# Editing a nanobody against a YafQ family toxin

The target is a bacterial YafQ family toxin from a type II toxin-antitoxin system.

Target sequence: MLEIFYTNQFKKDFKKAKKQGKNLEKLKEVLVLLQEQQTLPPKYKDHALTGNYIGTRECHIEPDWLLIYKIDGDKLILTLARIGSHSELFR

Starting nanobody, numbered sequentially along the chain: EVQLVESGGGLVQPGGSLTLSCAASGFSDGIFMMAWYRQAPGKKRELVAYILDEDFAAYMKSVKGRFTISRDNAKNSVYLQMNSLRAEDTAVYYCAAETEYSDGTYWGQGTLVTVSS

In silico complex, binder last:
Amino acid sequence: MLEIFYTNQFKKDFKKAKKQGKNLEKLKEVLVLLQEQQTLPPKYKDHALTGNYIGTRECHIEPDWLLIYKIDGDKLILTLARIGSHSELFR
Amino acid sequence: EVQLVESGGGLVQPGGSLTLSCAASGFSDGIFMMAWYRQAPGKKRELVAYILDEDFAAYMKSVKGRFTISRDNAKNSVYLQMNSLRAEDTAVYYCAAETEYSDGTYWGQGTLVTVSS
């Protein structure tokens, strides 16, 4: 299982998601798959990001609930960068 | 000063149970995550389980269904209930915590769990 790191911004995003009543079980399902280095099922629409998020990936926990993350295969580290709606993450 | 103090390790027969405890003190910013890691002789330290709040916990595959992590935020404590123990669970178990606003991980001294006949 990959070690997991949280950015300070992810910690803020997570608290906001809890206050919004987001289904945290859906997030846990994705994190378990990522930490076990499993390929995400197609429904998560996982893909690489470019521009300001180059080197990270994005997946859709729900259609407008996105997780931005990075896997460092050399260090076996999963970094959680952001979580939120498209407008919250890309404004 | 931040301190994490583990307890509850010991010698147990295969199929047995243990409860590990970890008490945290000195955290001024609140605790975002608490976790248990383990390190067997000659192996890399591995994340066993973590908990972000009472309802958001995750486990490594080999311990899921046998181990339960829980957290008491009033006491700043984390627990690991280990059931159906196997020889491969033998390791030094470490408590770890991250604060709300720090990038660093704080570590306890470790408690030894030995599963042997």

All structures and outcomes here are computed, with no binding measurements behind them.

## CDR3 and the target's lysines

What does Glu100Met do to a binder whose Glu100 forms a salt bridge with target Lys15?

The variant is a better predicted binder and becomes the parent, the design on which further edits are made. Met100 lies against both target Lys11 and Lys15. Lysine has a long hydrocarbon stem, and covering these stems may be worth more than the lost charge pair.

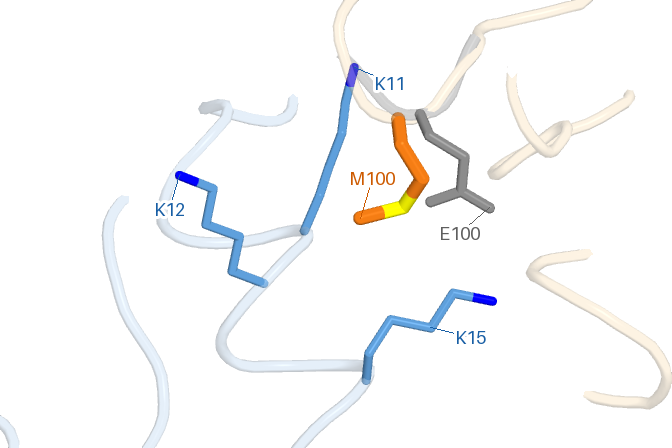
Glu100Met beside target Lys11, Lys12 and Lys15, with the old side chain gray, the new one orange and target residues blue. Here and below, any dashes link polar atoms that lie close in one sampled model; the discussion ignores those that don't recur across predictions.

## CDR1, CDR2 and the hydrophobic face

Binder Met33 rests on target Tyr6, and binder Leu52 on Tyr6 and Phe14. How does Met33His+Leu52Thr fare?

It is a far poorer predicted binder, with no reliable placement on the target. Both edits bring polarity to an aromatic surface, a plausible cost, though their effects cannot be separated.

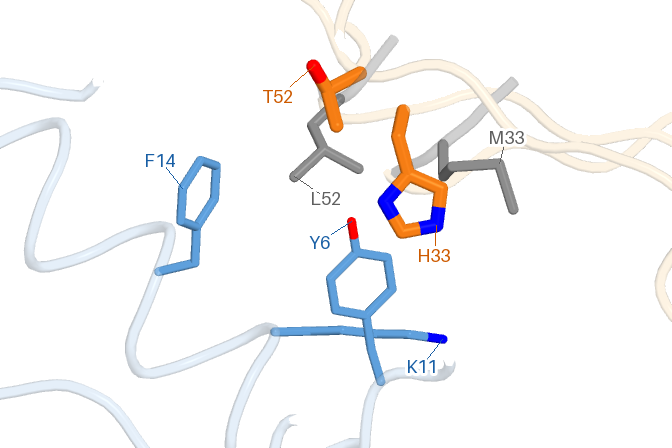
Met33His+Leu52Thr near target Tyr6, Lys11 and Phe14.

In CDR1, Phe32 touches target Tyr6, Lys11 and Phe14. What follows from Phe32Glu?

The edit is expected to reduce affinity sharply, and the binding geometry becomes uncertain. Glutamate could in principle pair with the lysine, but it probably cannot replace a ring between aromatic neighbors.

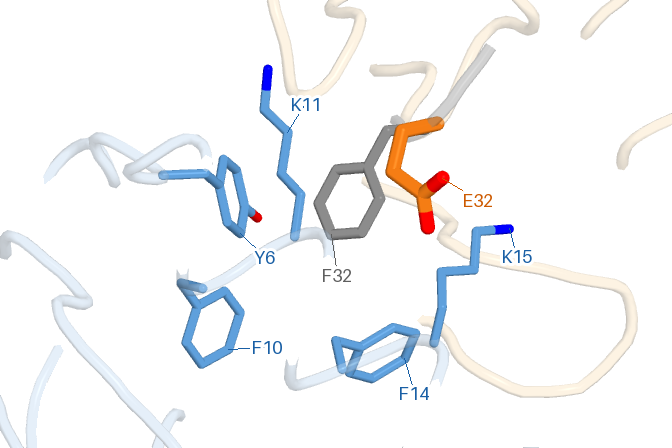
Phe32Glu laid onto the parent's pose, among target Tyr6, Phe10, Lys11 and Phe14.

What about Phe56Pro, at a CDR2 residue that meets target Phe14, Leu24, Leu27, Lys28 and Leu31?

By the model, this variant is much less likely to bind, and no dependable complex emerges. Proline presumably covers too little of this largely hydrophobic helical patch, and may also distort the loop.

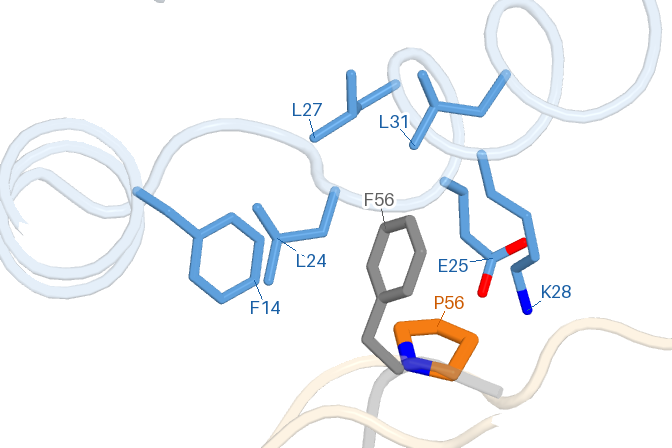
Phe56Pro laid onto the parent's pose, facing target Phe14, Leu24, Leu27, Lys28 and Leu31.

Binder Tyr50 lies against target Met1, Ile4 and Gln35 and hydrogen-bonds to Gln35. What is the effect of Tyr50Phe?

It is predicted to be very harmful, leaving the docking in doubt. Only the hydroxyl is removed, which suggests that its hydrogen bond helps position the binder.

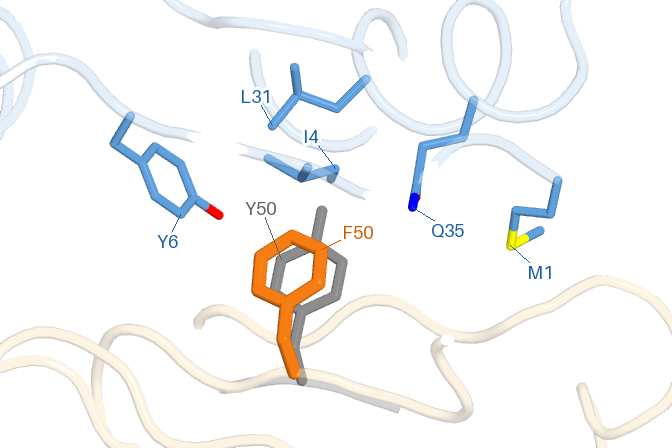
Tyr50Phe near target Met1, Ile4 and Gln35.

How does Phe32Gln fare, placing a neutral amide where the binder's ring meets target Tyr6, Lys11 and Phe14?

The result is a much poorer predicted binder whose contacts cannot be trusted. Since glutamine and glutamate both do badly, loss of the hydrophobic ring is a likelier cause than charge alone.

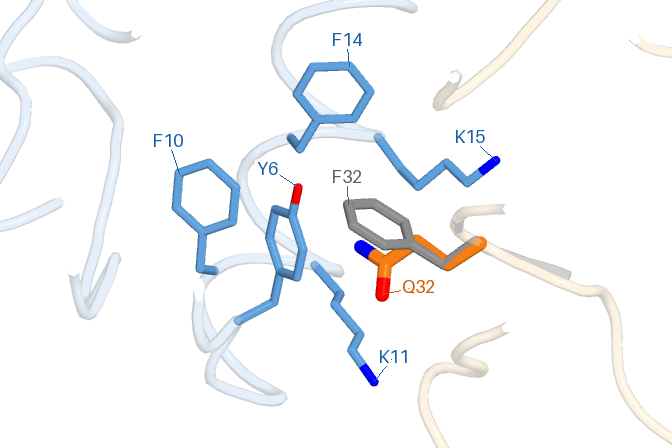
Phe32Gln superposed on the parent's pose, with target Tyr6, Phe10, Lys11 and Phe14.

## The loops around target Lys11, Lys18 and Lys28

Glu98 in CDR3 forms a salt bridge with target Lys11. What happens with Glu98Phe?

Affinity is expected to fall steeply, and the model finds no convincing arrangement. The edit removes a charge and adds a bulky ring. Crowding is a possible cause, but there are no reliable contacts to confirm it.

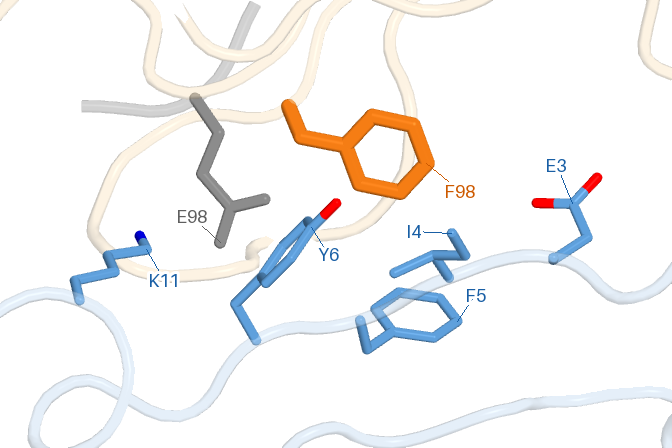
Glu98Phe beside target Glu3, Ile4, Tyr6 and Lys11.

Binder Glu54 makes no lasting contact, and Ala57 only grazes target Lys28. What does Glu54Pro+Ala57Val do?

The pair is predicted to be very harmful, with no well-defined complex. The parent's sparse contacts here do not explain this. Proline or branched valine might disturb the shape of CDR2.

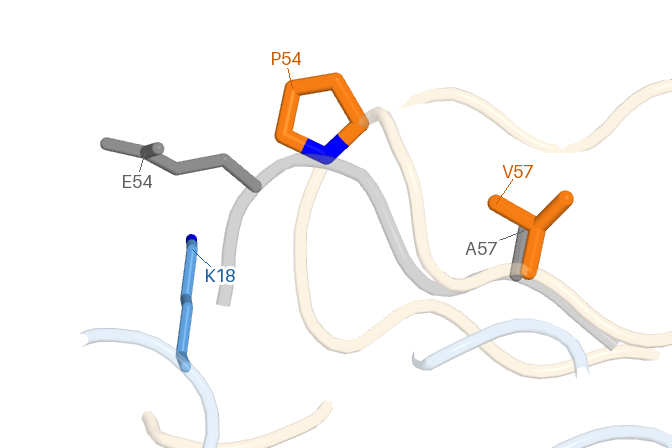
Glu54Pro+Ala57Val with target Lys18.

Binder Phe32 covers target Tyr6, Lys11 and Phe14, while binder Phe56 covers Phe14 and the helix from Leu24 to Leu31. How does Phe32Ala+Phe56Glu compare with the parent?

It is far less likely to bind, by the model, and its placement is unresolved. Losing both rings probably strips away much of the hydrophobic contact, though neither edit is tested alone.

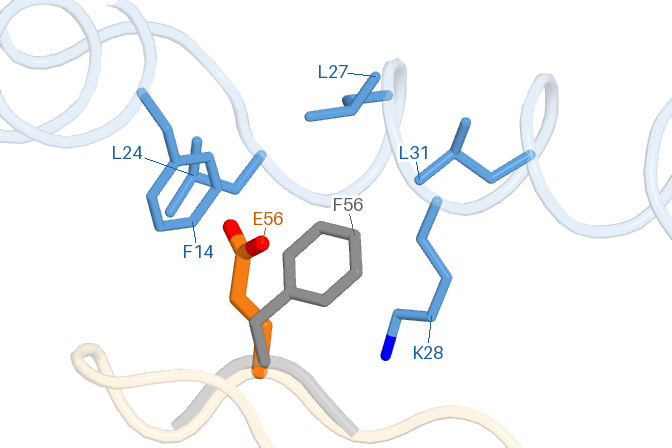
Phe56Glu laid onto the parent's pose, against target Phe14, Leu24, Leu27, Lys28 and Leu31.

What does Phe56Leu do on that same patch of target Phe14, Leu24, Leu27, Lys28 and Leu31?

This edit is expected to enhance affinity and is carried forward. Leu56 keeps those contacts except Leu31. Elsewhere, binder Phe32 reaches target Phe10, and binder Arg45 loses its salt bridge to target Glu3. The patch seems to need a hydrophobic side chain of some reach, but not necessarily a ring.

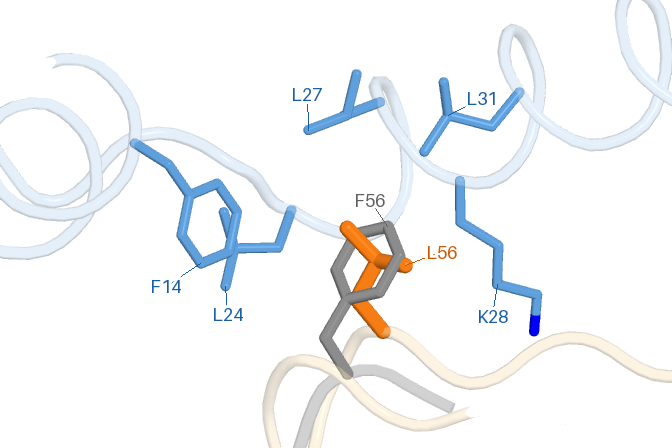
Phe56Leu facing target Phe14, Leu24, Leu27, Lys28 and Leu31.

Asp53 in CDR2 touches target Leu24 and forms a salt bridge with Lys18. What comes of Asp53Asn?

The variant is a far poorer predicted binder and has no trustworthy bound structure. Asparagine keeps roughly the same shape without the charge, so attraction to Lys18 probably matters.

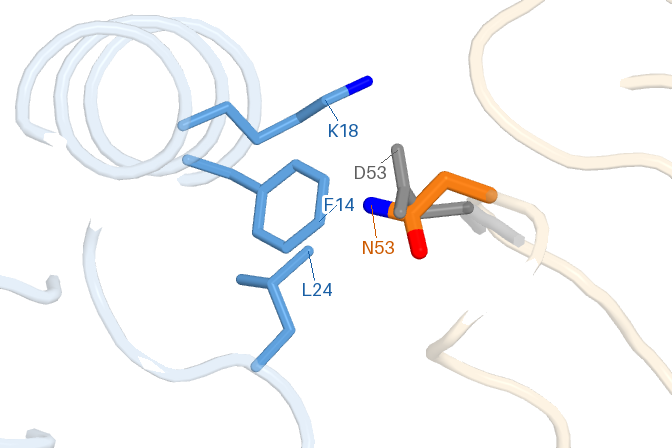
Asp53Asn laid onto the parent's pose, near target Phe14, Lys18 and Leu24.

## Target Tyr6 and the adjoining helix

Binder Met33 contacts target Tyr6, while Tyr101 in CDR3 brushes target Asn8 and Lys12. What is the effect of Met33Ala+Tyr101Thr?

Together the edits are predicted to be helpful, and both enter the parent. Ala33 still meets Tyr6, and Thr101 skims Asn8 and Lys11. Binder Leu47 and Met60 now touch target Met1, and binder Ala57 gains a backbone hydrogen bond with Lys28, although some CDR2 packing on Phe14 and Lys18 is lost. Smaller side chains may let the binder settle differently, but neither edit can be credited alone.

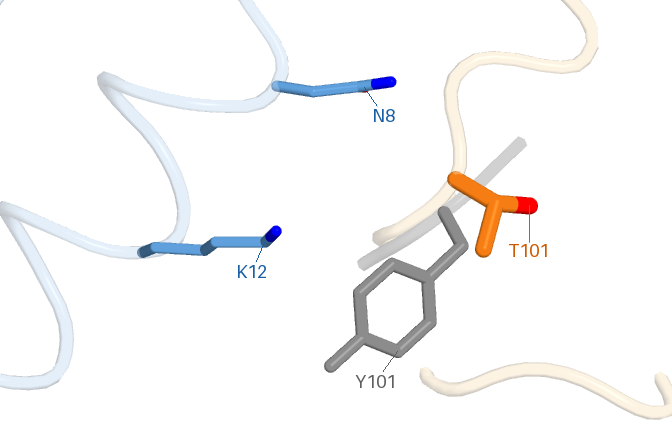
Tyr101Thr beside target Asn8 and Lys12.

With binder Thr101 lightly touching target Asn8 and Lys11, what does Thr101Ala do?

It is predicted to be harmless but no real gain, so the parent keeps threonine. Ala101 grazes Asn8, and binder Glu98 gains packing against Lys11. The threonine side chain apparently contributes little.

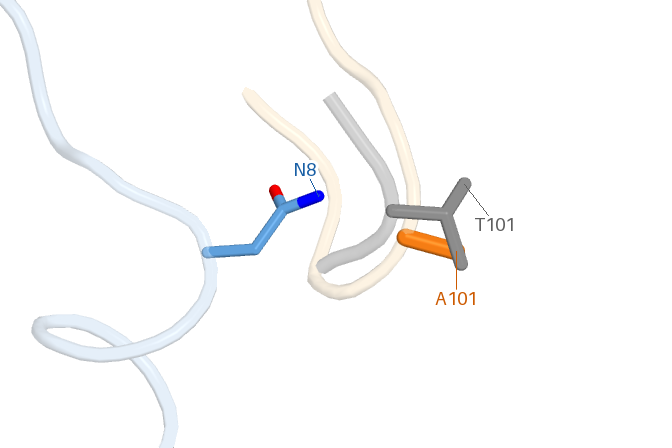
Thr101Ala beside target Asn8.

Binder Ala33 sits on target Tyr6, and binder Thr99 makes a backbone hydrogen bond with Lys11. How does Ala33Ile+Thr99Asp fare?

By the model, binding is much less likely, and the nanobody adopts a different pose. Ile33 leaves Tyr6 and only brushes Lys11, while the backbone bond from position 99 moves to target Lys15. Either branching at 33 or the new charge at 99 could drive the shift.

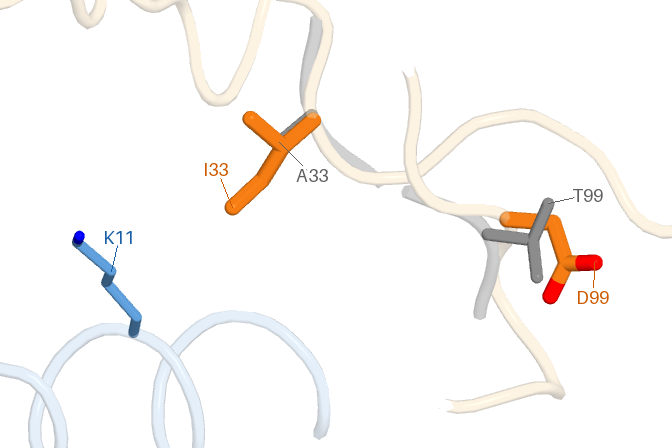
Ala33Ile+Thr99Asp near target Lys11, with the parent laid onto the new pose.

What about Leu52Phe+Thr101Gln, where the leucine contacts target Tyr6 and Phe14 and the threonine skims Asn8 and Lys11?

This pair is expected to reduce affinity greatly. Phe52 adds contact with target Leu31, and Gln101 makes a backbone hydrogen bond with Lys11. However, the salt bridges from binder Asp53 to Lys15 and binder Asp55 to Lys18 disappear. The larger ring may push CDR2 away from these lysines, so local gains could carry a cost elsewhere.

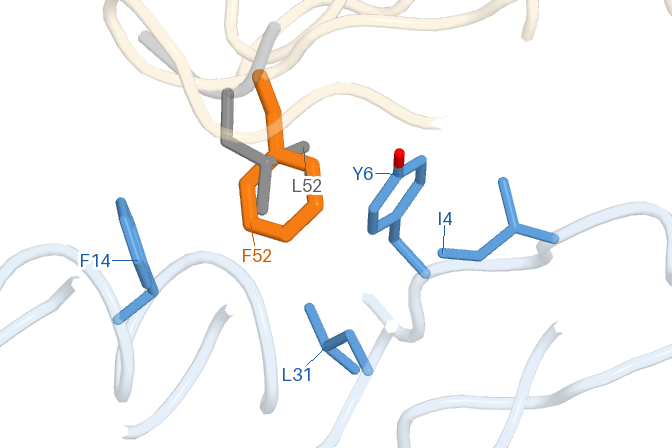
Leu52Phe among target Ile4, Tyr6, Phe14 and Leu31.

Binder Leu52 meets target Tyr6 and Phe14, while binder Glu98 touches Tyr6 and pairs with Lys11. What follows from Leu52Ile+Glu98Val?

A better predicted binder results, and it becomes the parent. Both positions keep their aromatic partners, though the salt bridge goes. Binder Tyr37 gains a hydrogen bond to the backbone of target Ile4, and binder Tyr59 and Met60 engage Gln35, while binder Leu47 and Tyr50 leave Met1. Compact hydrophobic groups may suit Tyr6, although the edits are not separated. The charge at 98 looks dispensable here, which points to bulk as the trouble with Glu98Phe.

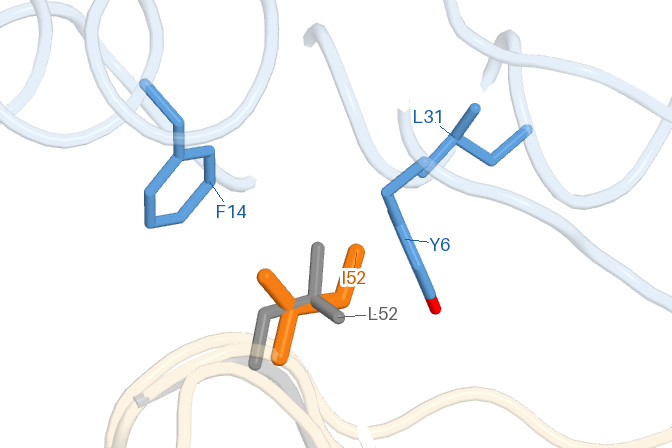
Leu52Ile against target Tyr6, Phe14 and Leu31.

## CDR2 beside target Lys15 and Lys18

Binder Asp53 touches target Phe14 and pairs with Lys15 and Lys18, while binder Asp55 touches Leu24 and also pairs with Lys18. What does Asp53Pro+Asp55Arg do?

It is predicted to be strongly harmful and is not kept. Pro53 still meets Phe14, but Arg55 finds no stable partner. Binder Glu54 picks up a salt bridge to Lys18, apparently too little to offset losing both aspartates and placing a positive charge near lysines.

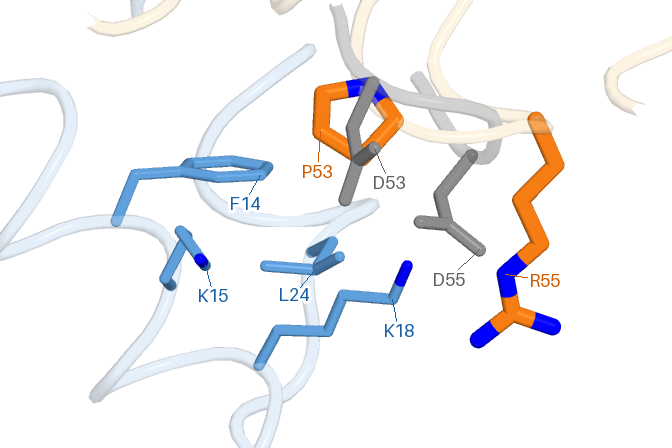
Asp53Pro+Asp55Arg near target Phe14, Lys15, Lys18 and Leu24.

## The whole interface

The best design carries Met33Ala+Leu52Ile+Phe56Leu+Glu98Val+Glu100Met+Tyr101Thr. It is a far better predicted binder than the start, with a confidently modelled interface.

Final sequence: EVQLVESGGGLVQPGGSLTLSCAASGFSDGIFAMAWYRQAPGKKRELVAYIIDEDLAAYMKSVKGRFTISRDNAKNSVYLQMNSLRAEDTAVYYCAAVTMTSDGTYWGQGTLVTVSS

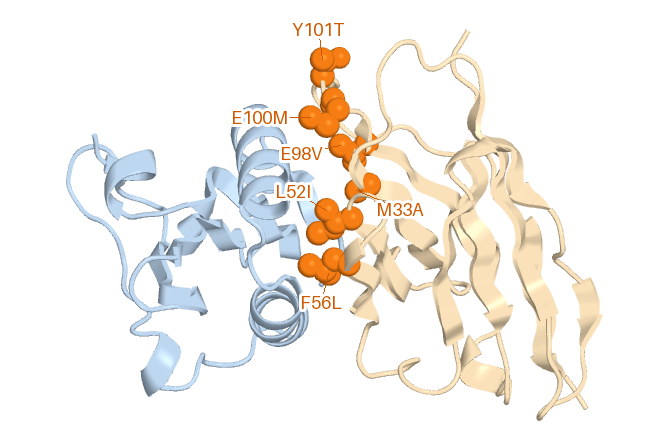
The final complex, with the target pale blue, the binder pale orange and side chains that differ from the start as orange spheres.

The predictions favor a hydrophobic center of carefully limited bulk. Binder Phe32 supplies a ring against target Tyr6, Phe10 and Phe14. Binder Ala33, Ile52 and Val98 surround Tyr6, binder Leu56 covers the helix at Leu27 and Leu31, and binder Met100 lies along Lys11 and Lys15.

Around that center, they favor negative charge at binder 53, and probably 55, facing the target's Lys15 and Lys18 patch, along with the hydroxyl of binder Tyr50 for target Gln35. Binder position 101 accepts either threonine or alanine.

They disfavor polar replacements at binder 32, proline at 56, a bulky ring at 98, and removal of the Tyr50 hydroxyl or Asp53 charge. Paired edits also cast suspicion on histidine or isoleucine at 33, threonine or phenylalanine at 52, proline at 53 or 54, and arginine at 55.